# Swaps in a minibinder against a Complex 1 LYR domain protein

The binder covers a mostly helical face of a Complex 1 LYR protein domain-containing protein from Auriculariales. This surface mixes nonpolar and aromatic side chains with glutamines and many arginines.

Target sequence: MHRPLSGIQREALALYRRALRMVRTKPPATRDHFLALVRSHFRTQAHAVSPRNVSAVEYLMRRTQRTLEGWEDDGVRDVGVTPDMTTGRRK

Starting minibinder, 93 residues: SYKEMFAEIGPQDWPTAVFVLNIVVNISEAQVDEGLLGPEGLADLASFLEELAEDLAERVEELEREGEVSPEVIAQLKEAVRQMQALAARIRS

The predicted pose of the binder on its target:
């Protein structure tokens, strides 16, 4: 195989798989909190922009990658969750 | 193949996986509708959709047998399979 396998569709799937794997690295007591955060993140991103706006979708994928890198930090042991996970971005 | 990825998705996470699959379908439809891909890109997309749909359809049959995922989510997954297959067929026509 000599061709790139990357594409925005493949990237979206890979980011979701990576998010699920991230949750498994967390303490059992807090895994449900991380799962709720992941669910909220992807649900919110799915509705944030028109899929016809490829540049905006690409931007959101890169933001997701950076957010996930933060969650993957071994020092991040728990997160705050609410029924409305879109508020997790408000400080 | 996508079978390993689907095996990693727990029963409670399939509603979220539906959102991700819908993103994949919607972006793919936009790329085709807007003429954003040349012949090699279209062939690659069709192959991707066919492989993803095949692996998902197999996983959906397993999920139906296991009974841990709601019928509503099963229906949404079957619709995603149909949409991917239809788009791939549209590309290849």
């Amino acid at each position: 195989m000599h061709r790139p396998l990357s594409g925005i569709q493949r990237e979206a799937l890979a980011l979701y798989r990576r998010a699920l794997r991230m949750v498994r690295t967390k303490p059992p007591a807090t895994r449900d909190h991380f799962l709720a955060l992941v669910r909220s993140h992807f649900r919110t991103q799915a509705h944030a922009v028109s899929p016809r706006n490829v540049s905006a979708v690409e931007y959101l994928m890169r933001r997701t990658q950076r957010t996930l890198e933060g969650w993957e930090d071994d020092g991040v042991r728990d997160v705050g969750v609410t029924p409305d996970m879109t508020t997790g971005r408000r400080k | 193949s996508y079978k390993e990825m689907f095996a990693e998705i727990g029963p409670q996470d399939w509603p979220t996986a539906v959102f991700v699959l819908n993103i994949v379908v919607n972006i793919s439809e936009a790329q085709v509708d807007e003429g954003l891909l040349g012949p090699e890109g279209l062939a690659d997309l069709a192959s991707f959709l066919e492989e993803l749909a095949e692996d998902l359809a197999e996983r959906v049959e397993e999920l139906e047998r296991e009974g841990e995922v709601s019928p509503e989510v099963i229906a949404q997954l079957k619709e995603a399979v149909r949409q991917m297959q239809a788009l791939a067929a549209r590309i290849r026509s």

All structures and binding changes here are computed predictions, not observations. Each mutant is built on the best design so far, called the reference, and compared with it. Swaps always refer to the binder.

## 1. S28L/D33T/F48L

Binder S28 hydrogen-bonds to target Q9, and binder D33 pairs with target R52. On binder helix 3, F48 covers target Q9, R10 and L13.

With these swaps, the complex is predicted to be far less stable. No reliable pose emerges, so the lost polar groups cannot be weighed against the lost ring. The starting design stays the reference.

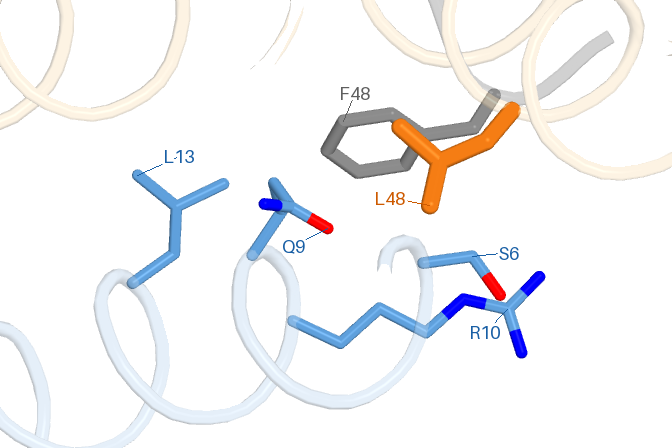
F48L beside target S6, Q9, R10 and L13, with the old side chain gray, the new one orange and target residues blue. Each close-up shows one of several predicted models, with close polar atoms joined by dashes; the text goes by what most predictions agree on, which may be fewer bonds.

## 2. Y2F/E4N/F48Y

Binder Y2 rests on target L13, binder E4 forms a salt bridge with target R17, and binder F48 spans target Q9, R10 and L13.

This mutant is expected to bind less readily and is dropped. Binder F2 keeps its contact, but N4 only grazes the arginine and Y48 leaves target L13. Binder D44 also loses its bridge to target R10. Weaker charge pairing, a displaced ring or both could be responsible.

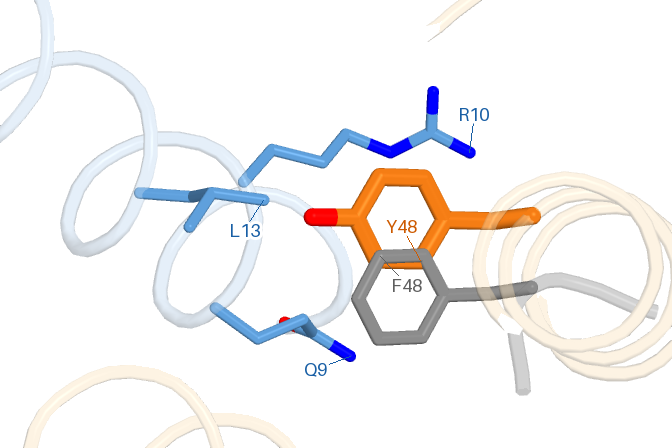
F48Y with target Q9, R10 and L13.

## 3. Q12E/V24F/Q31N

Along binder helix 2, Q12 brushes target R39, V24 sits against target Q9 and L13, and Q31 hydrogen-bonds to target Q9.

The prediction marks this set as strongly affinity-reducing, and it is not kept. The binder cannot be placed with confidence. Phenylalanine may crowd the valine's space, though that swap is not isolated.

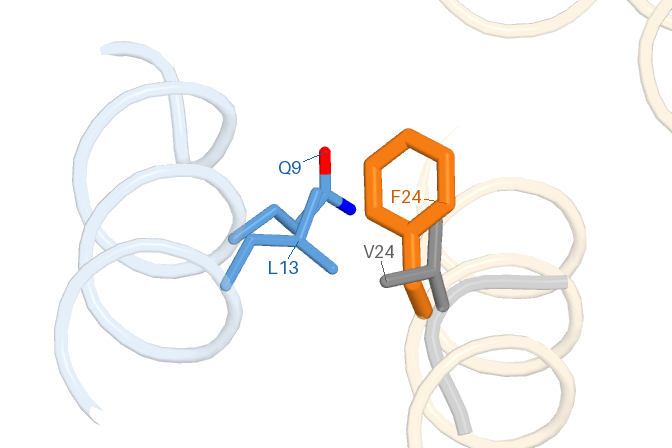
V24F with target Q9 and L13.

## 4. E8Q

On binder helix 1, E8 lies along target R17 and forms salt bridges with target R17 and R21.

Were the binder to take on E8Q, the predicted result would be a loss of binding, so glutamate stays. Binder Q8 hydrogen-bonds to target R17 and makes a backbone hydrogen bond with target R24. In this reference, neutral bonds apparently do not make up for the charge pairs.

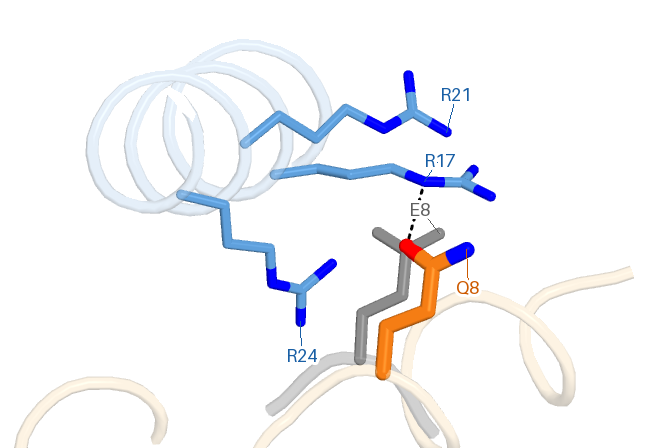
E8Q with target R17, R21 and R24.

## 5. A17N

Binder A17, on helix 2, sits against the ring of target Y16.

A17N hurts modelled binding and is discarded. The asparagine still touches the ring and adds a backbone hydrogen bond with that residue, so the contacts do not explain the loss. Partly burying a polar amide may be costly.

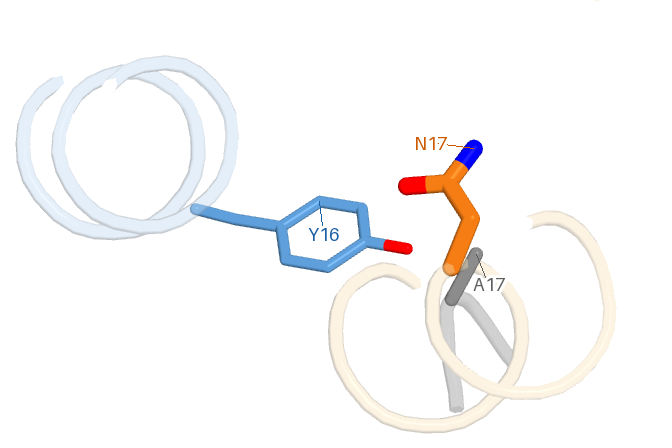
A17N with target Y16.

## 6. E8G/S28N/F48V

Binder E8 pairs with target R17 and R21, binder S28 bonds to target Q9, and binder F48 lies over target Q9, R10 and L13.

As modelled, the combination appears to impair binding severely, and the reference stands. There is no dependable pose to inspect. Glycine may loosen helix 1 and valine offers less surface than phenylalanine, but neither can be singled out.

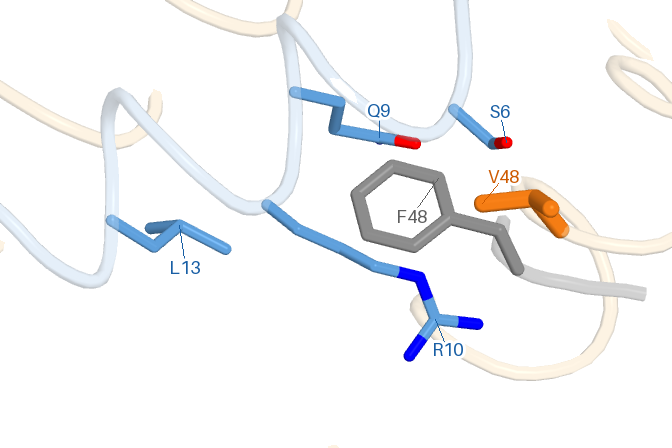
F48V with target S6, Q9, R10 and L13.

## 7. E4H/Q31M/E34Q

Binder E4 and E34 form salt bridges with target R17 and R52 respectively, while binder Q31 bonds to target Q9.

Assuming the binder acquires these swaps, the complex is predicted to be about as stable as before. Binder H4 hydrogen-bonds to target R17, binder Q34 leans on target R52 and bonds to its backbone, and binder M31 meets target L5. The new contacts plausibly offset the old ones. The reference is unchanged.

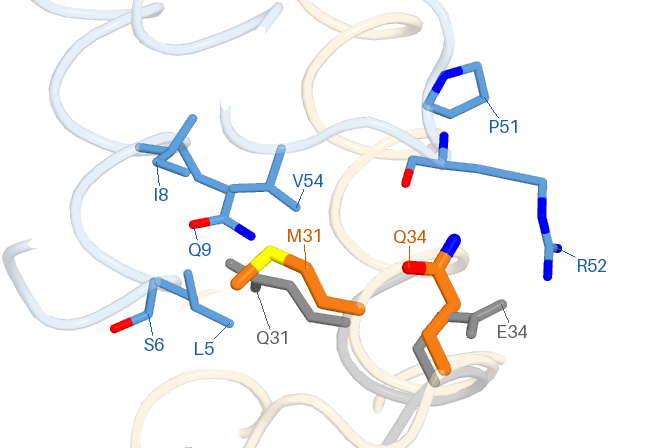
Q31M/E34Q with target residues including L5, Q9 and R52.

## 8. D13R

Early in binder helix 2, D13 has a salt bridge with target R39 and a backbone hydrogen bond with target Y16.

Carrying D13R, the binder is expected to bind much as before, and the swap is not adopted. The backbone bond survives, and the arginine lies against target L20 and L35. Its long aliphatic stem may compensate for the lost bridge.

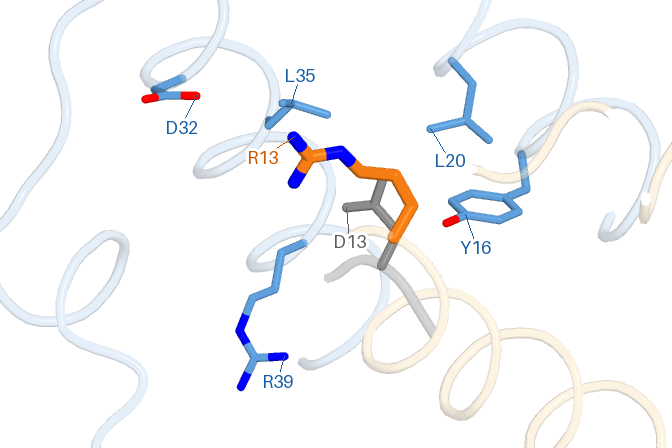
D13R with target Y16, L20, D32, L35 and R39.

## 9. E8Y/T16E/I23M

Binder E8 engages target R17 and R21, binder T16 touches target Y16 and R39, and binder I23 meets target A46.

The computed verdict is a large drop in affinity, so the reference holds. Binder Y8 shifts to target R24, binder E16 finds no lasting partner, and binder M23 stays on target A46. The salt bridges from binder E4 and E8 disappear. A loosened grip around helix 1 and early helix 2 is a plausible cause.

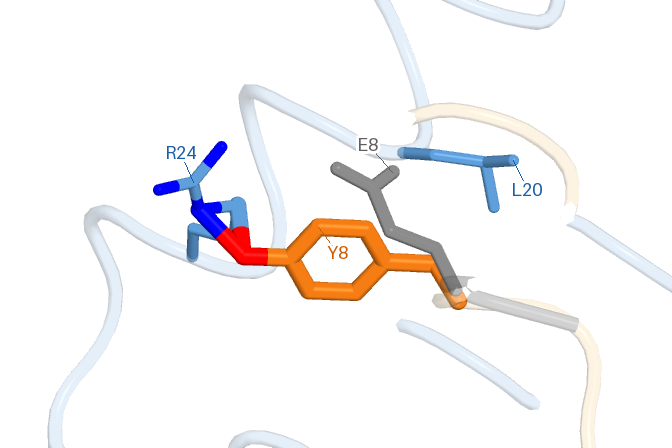
E8Y with target L20 and R24, the old binder overlaid on the new pose.

## 10. L36M/E40W/F48W

Binder loop residue L36 skims target V54. On binder helix 3, E40 has no persistent contact, while F48 covers target Q9, R10 and L13.

Taking on these swaps would leave predicted binding essentially unchanged, and they are not carried forward. Binder M36 settles against target V54, while binder W40 remains unengaged. Binder W48 keeps the phenylalanine's partners, suggesting room for a larger aromatic group.

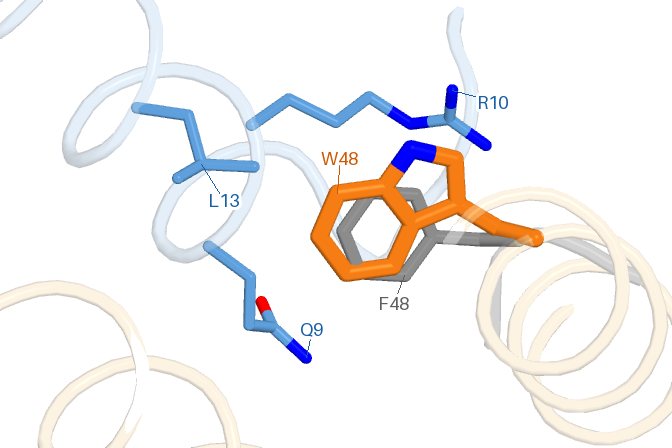
F48W with target Q9, R10 and L13.

## 11. M5Y

On binder helix 1, M5 lies against target L13 and R17.

M5Y helps predicted binding, and this mutant becomes the reference. Tyrosine retains those contacts and hydrogen-bonds to the backbone of target L13. Binder D13 gains contact with target L20, and binder V20 with target L13, although binder E4 loses its salt bridge. A rigid ring with a polar anchor probably suits this spot better than flexible methionine.

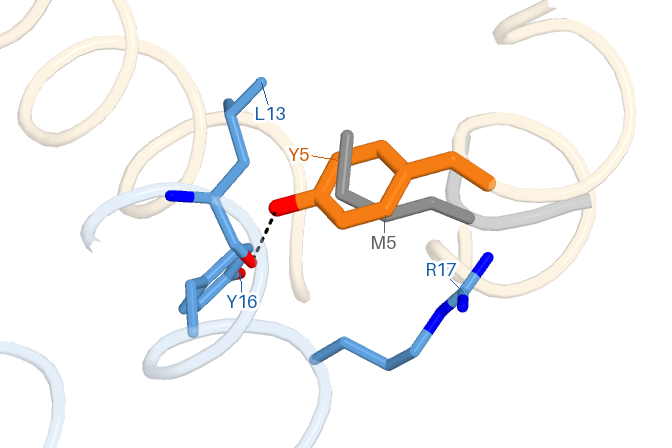
M5Y with target L13, Y16 and R17.

## 12. D13E/F19Y/N22R

Binder D13 now contacts target Y16 and L20, and binder F19 rests on target R39, F42 and R43. Binder N22 has no regular partner.

Modelled together, the swaps appear to leave binding about the same, so the M5Y reference remains. Binder E13 reaches target L35 and bridges to target R24. Binder Y19 trades target R39 for A46, and binder R22 just skims target A46 and H47. These changes may be minor or may cancel.

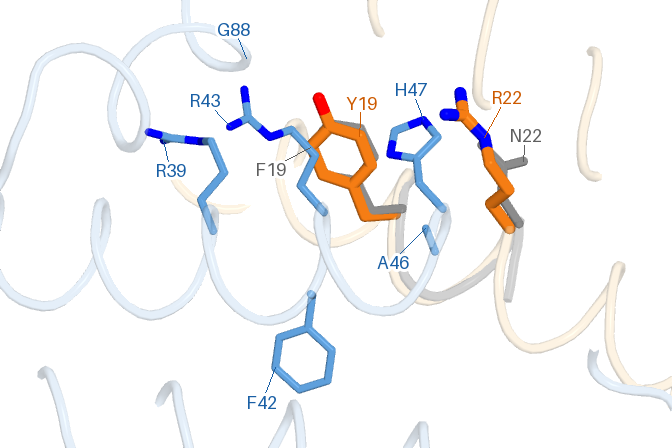
F19Y/N22R with target residues including F42, R43, A46 and H47.

## 13. Y5F/D33E/L45E

Binder Y5 touches target L13 and R17, bonding to the leucine's backbone. Binder D33 has only glancing contact with target R52, as does binder L45 with target S6 and Q9.

With this set, the complex is expected to be much less stable, and the reference is retained. Binder F5 adds contact with target Y16 but loses the hydrogen bond. Binder E33 pairs with target R52, and binder E45 bonds to target Q9. The missing hydroxyl may matter, as may a charge replacing leucine in helix 3.

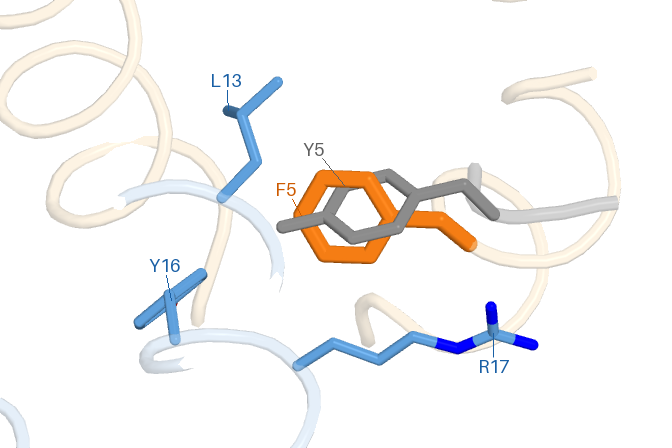
Y5F with target L13, Y16 and R17.

## 14. E8D/D13F/T16Y

Binder E8 bridges to target R17 and R21 and has a backbone bond with target R24. Binder D13 meets target Y16 and L20, and binder T16 meets target Y16 and R39.

The mutant is predicted to bind far less readily and is set aside. Binder D8 pairs with target R24 instead, binder F13 covers target L20 and L35, and the new tyrosine spreads across target Y16, L20, V38, R39 and F42. Meanwhile binder Y5 loses its hydrogen bond, and binder F19 and V20 leave target F42. The added bulk may push neighbouring residues out of place.

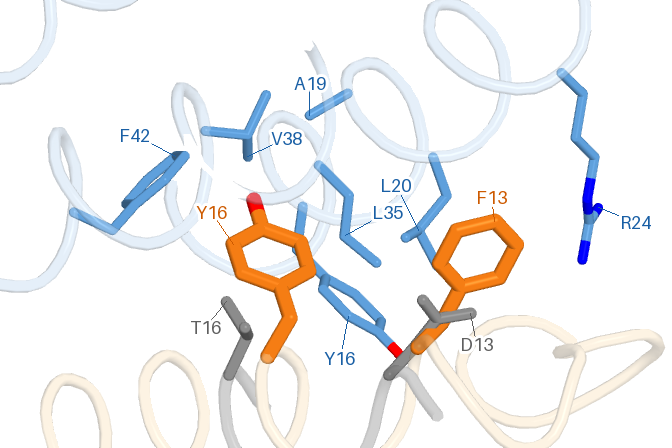
T16Y/D13F with target residues including Y16, L20, L35, V38 and F42.

## 15. D13E/F19Y/I23F

Binder D13 contacts target Y16 and L20, binder F19 contacts target R39, F42 and R43, and binder I23 sits on target Q45 and A46.

The set is computed to be affinity-enhancing and becomes the reference. Binder F23 keeps target Q45 and reaches target A12, L60 and M61. Binder E13 bridges to target R24, and binder Y19 lies on target F42 and R43. Mutant 12 shares D13E/F19Y without a gain, pointing to the ring at position 23 filling a nonpolar patch, although N22R clouds that comparison.

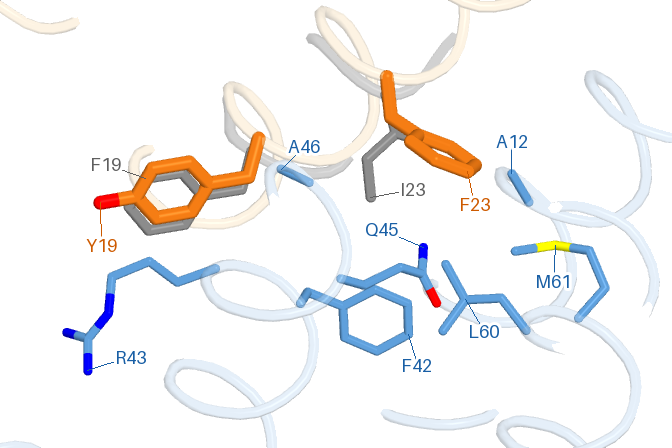
I23F/F19Y with target residues including A12, F42, R43, Q45, L60 and M61.

## 16. E8S

Binder E8 still pairs with target R17 and R21 and has its backbone bond with target R24.

Were serine to replace it, little change in binding would be expected, and glutamate stays. Only the backbone bond persists, so the salt bridges seem dispensable in this reference. The contacts do not explain why serine is tolerated here when glutamine is unfavourable in the starting design.

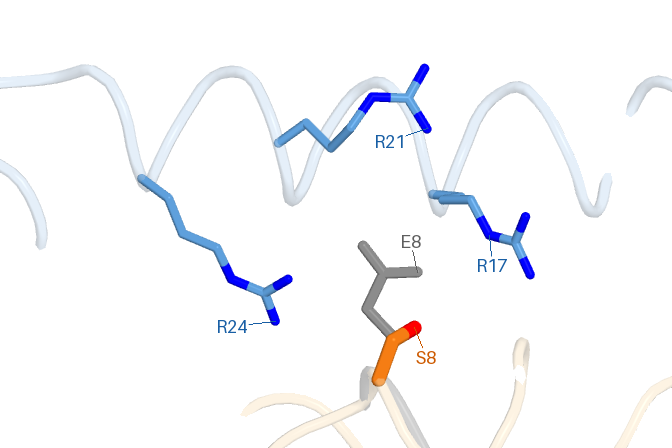
E8S with target R17, R21 and R24.

## 17. I27D/F48Y/L52I

Binder I27 nestles against target P51 and V57. Binder F48 covers target S6, Q9, R10 and L13, and binder L52 also touches that leucine.

These swaps hurt predicted binding and are dropped. Binder D27 exchanges its nonpolar contacts for a hydrogen bond to target Q9. Binder Y48 bonds to the backbone of target Q9 and R10 but leaves target L13, which binder I52 hardly reaches. The polar bonds probably fail to repay the lost hydrophobic contact.

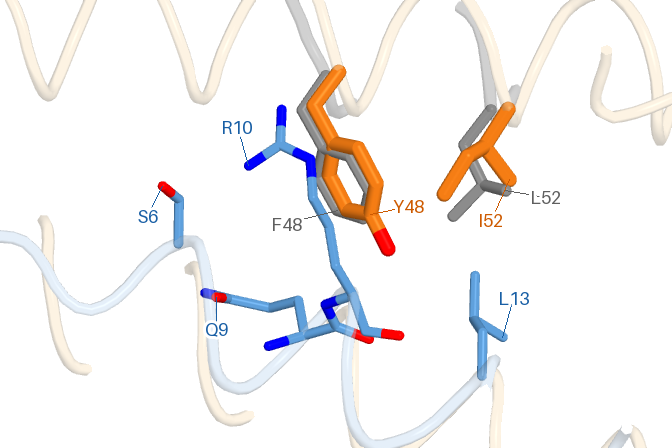
F48Y/L52I with target S6, Q9, R10 and L13.

## 18. E13D

Binder E13 pairs with target R24, touches target L20 and has a backbone bond with target Y16.

The modelled reversion appears to leave binding largely unaffected, so the reference keeps glutamate. Aspartate bridges to target R39 instead and preserves the other contacts. Together with D13R, this suggests that no particular salt bridge is required here.

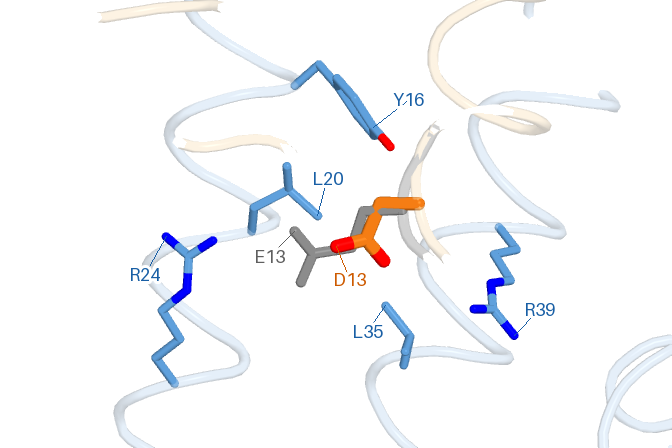
E13D with target Y16, L20, R24, L35 and R39.

## The best design and what the target wants

The best design carries M5Y/D13E/F19Y/I23F. Its predicted binding is far better than the start's, and its interface is modelled with confidence.

Final sequence: SYKEYFAEIGPQEWPTAVYVLNFVVNISEAQVDEGLLGPEGLADLASFLEELAEDLAERVEELEREGEVSPEVIAQLKEAVRQMQALAARIRS

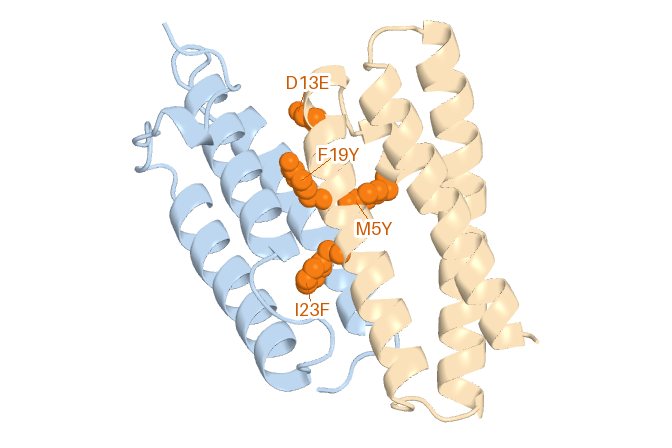
The whole final complex, with the target pale blue, the binder pale orange and side chains that differ from the start as orange spheres.

The predictions favour aromatic side chains at selected binder positions. Tyrosine at 5, against target L13 and R17, is the only gain isolated by a single swap. Phenylalanine at 23, reaching target A12, L60 and M61, is the likeliest source of the other. At 48, phenylalanine or tryptophan keeps target L13 covered, while tyrosine, leucine and valine appear only in combinations that fare worse.

Binder helix 2 carries most of the interface. The favoured designs keep compact residues at 16 and 17, nonpolar V20, V24 and I27, and S28 bonded to target Q9. They avoid asparagine at 17 and, on the weaker evidence of combined swaps, bulk at 16 or 24 and acids at 16, 27 or 45.

Acidic groups complement the target's arginines, but binder positions 4, 13 and 34 can give up their salt bridges, and position 8 varies with the swap and its background. Overall, the predictions favour well-fitted nonpolar contact, with hydrogen bonds added where they leave that fit intact.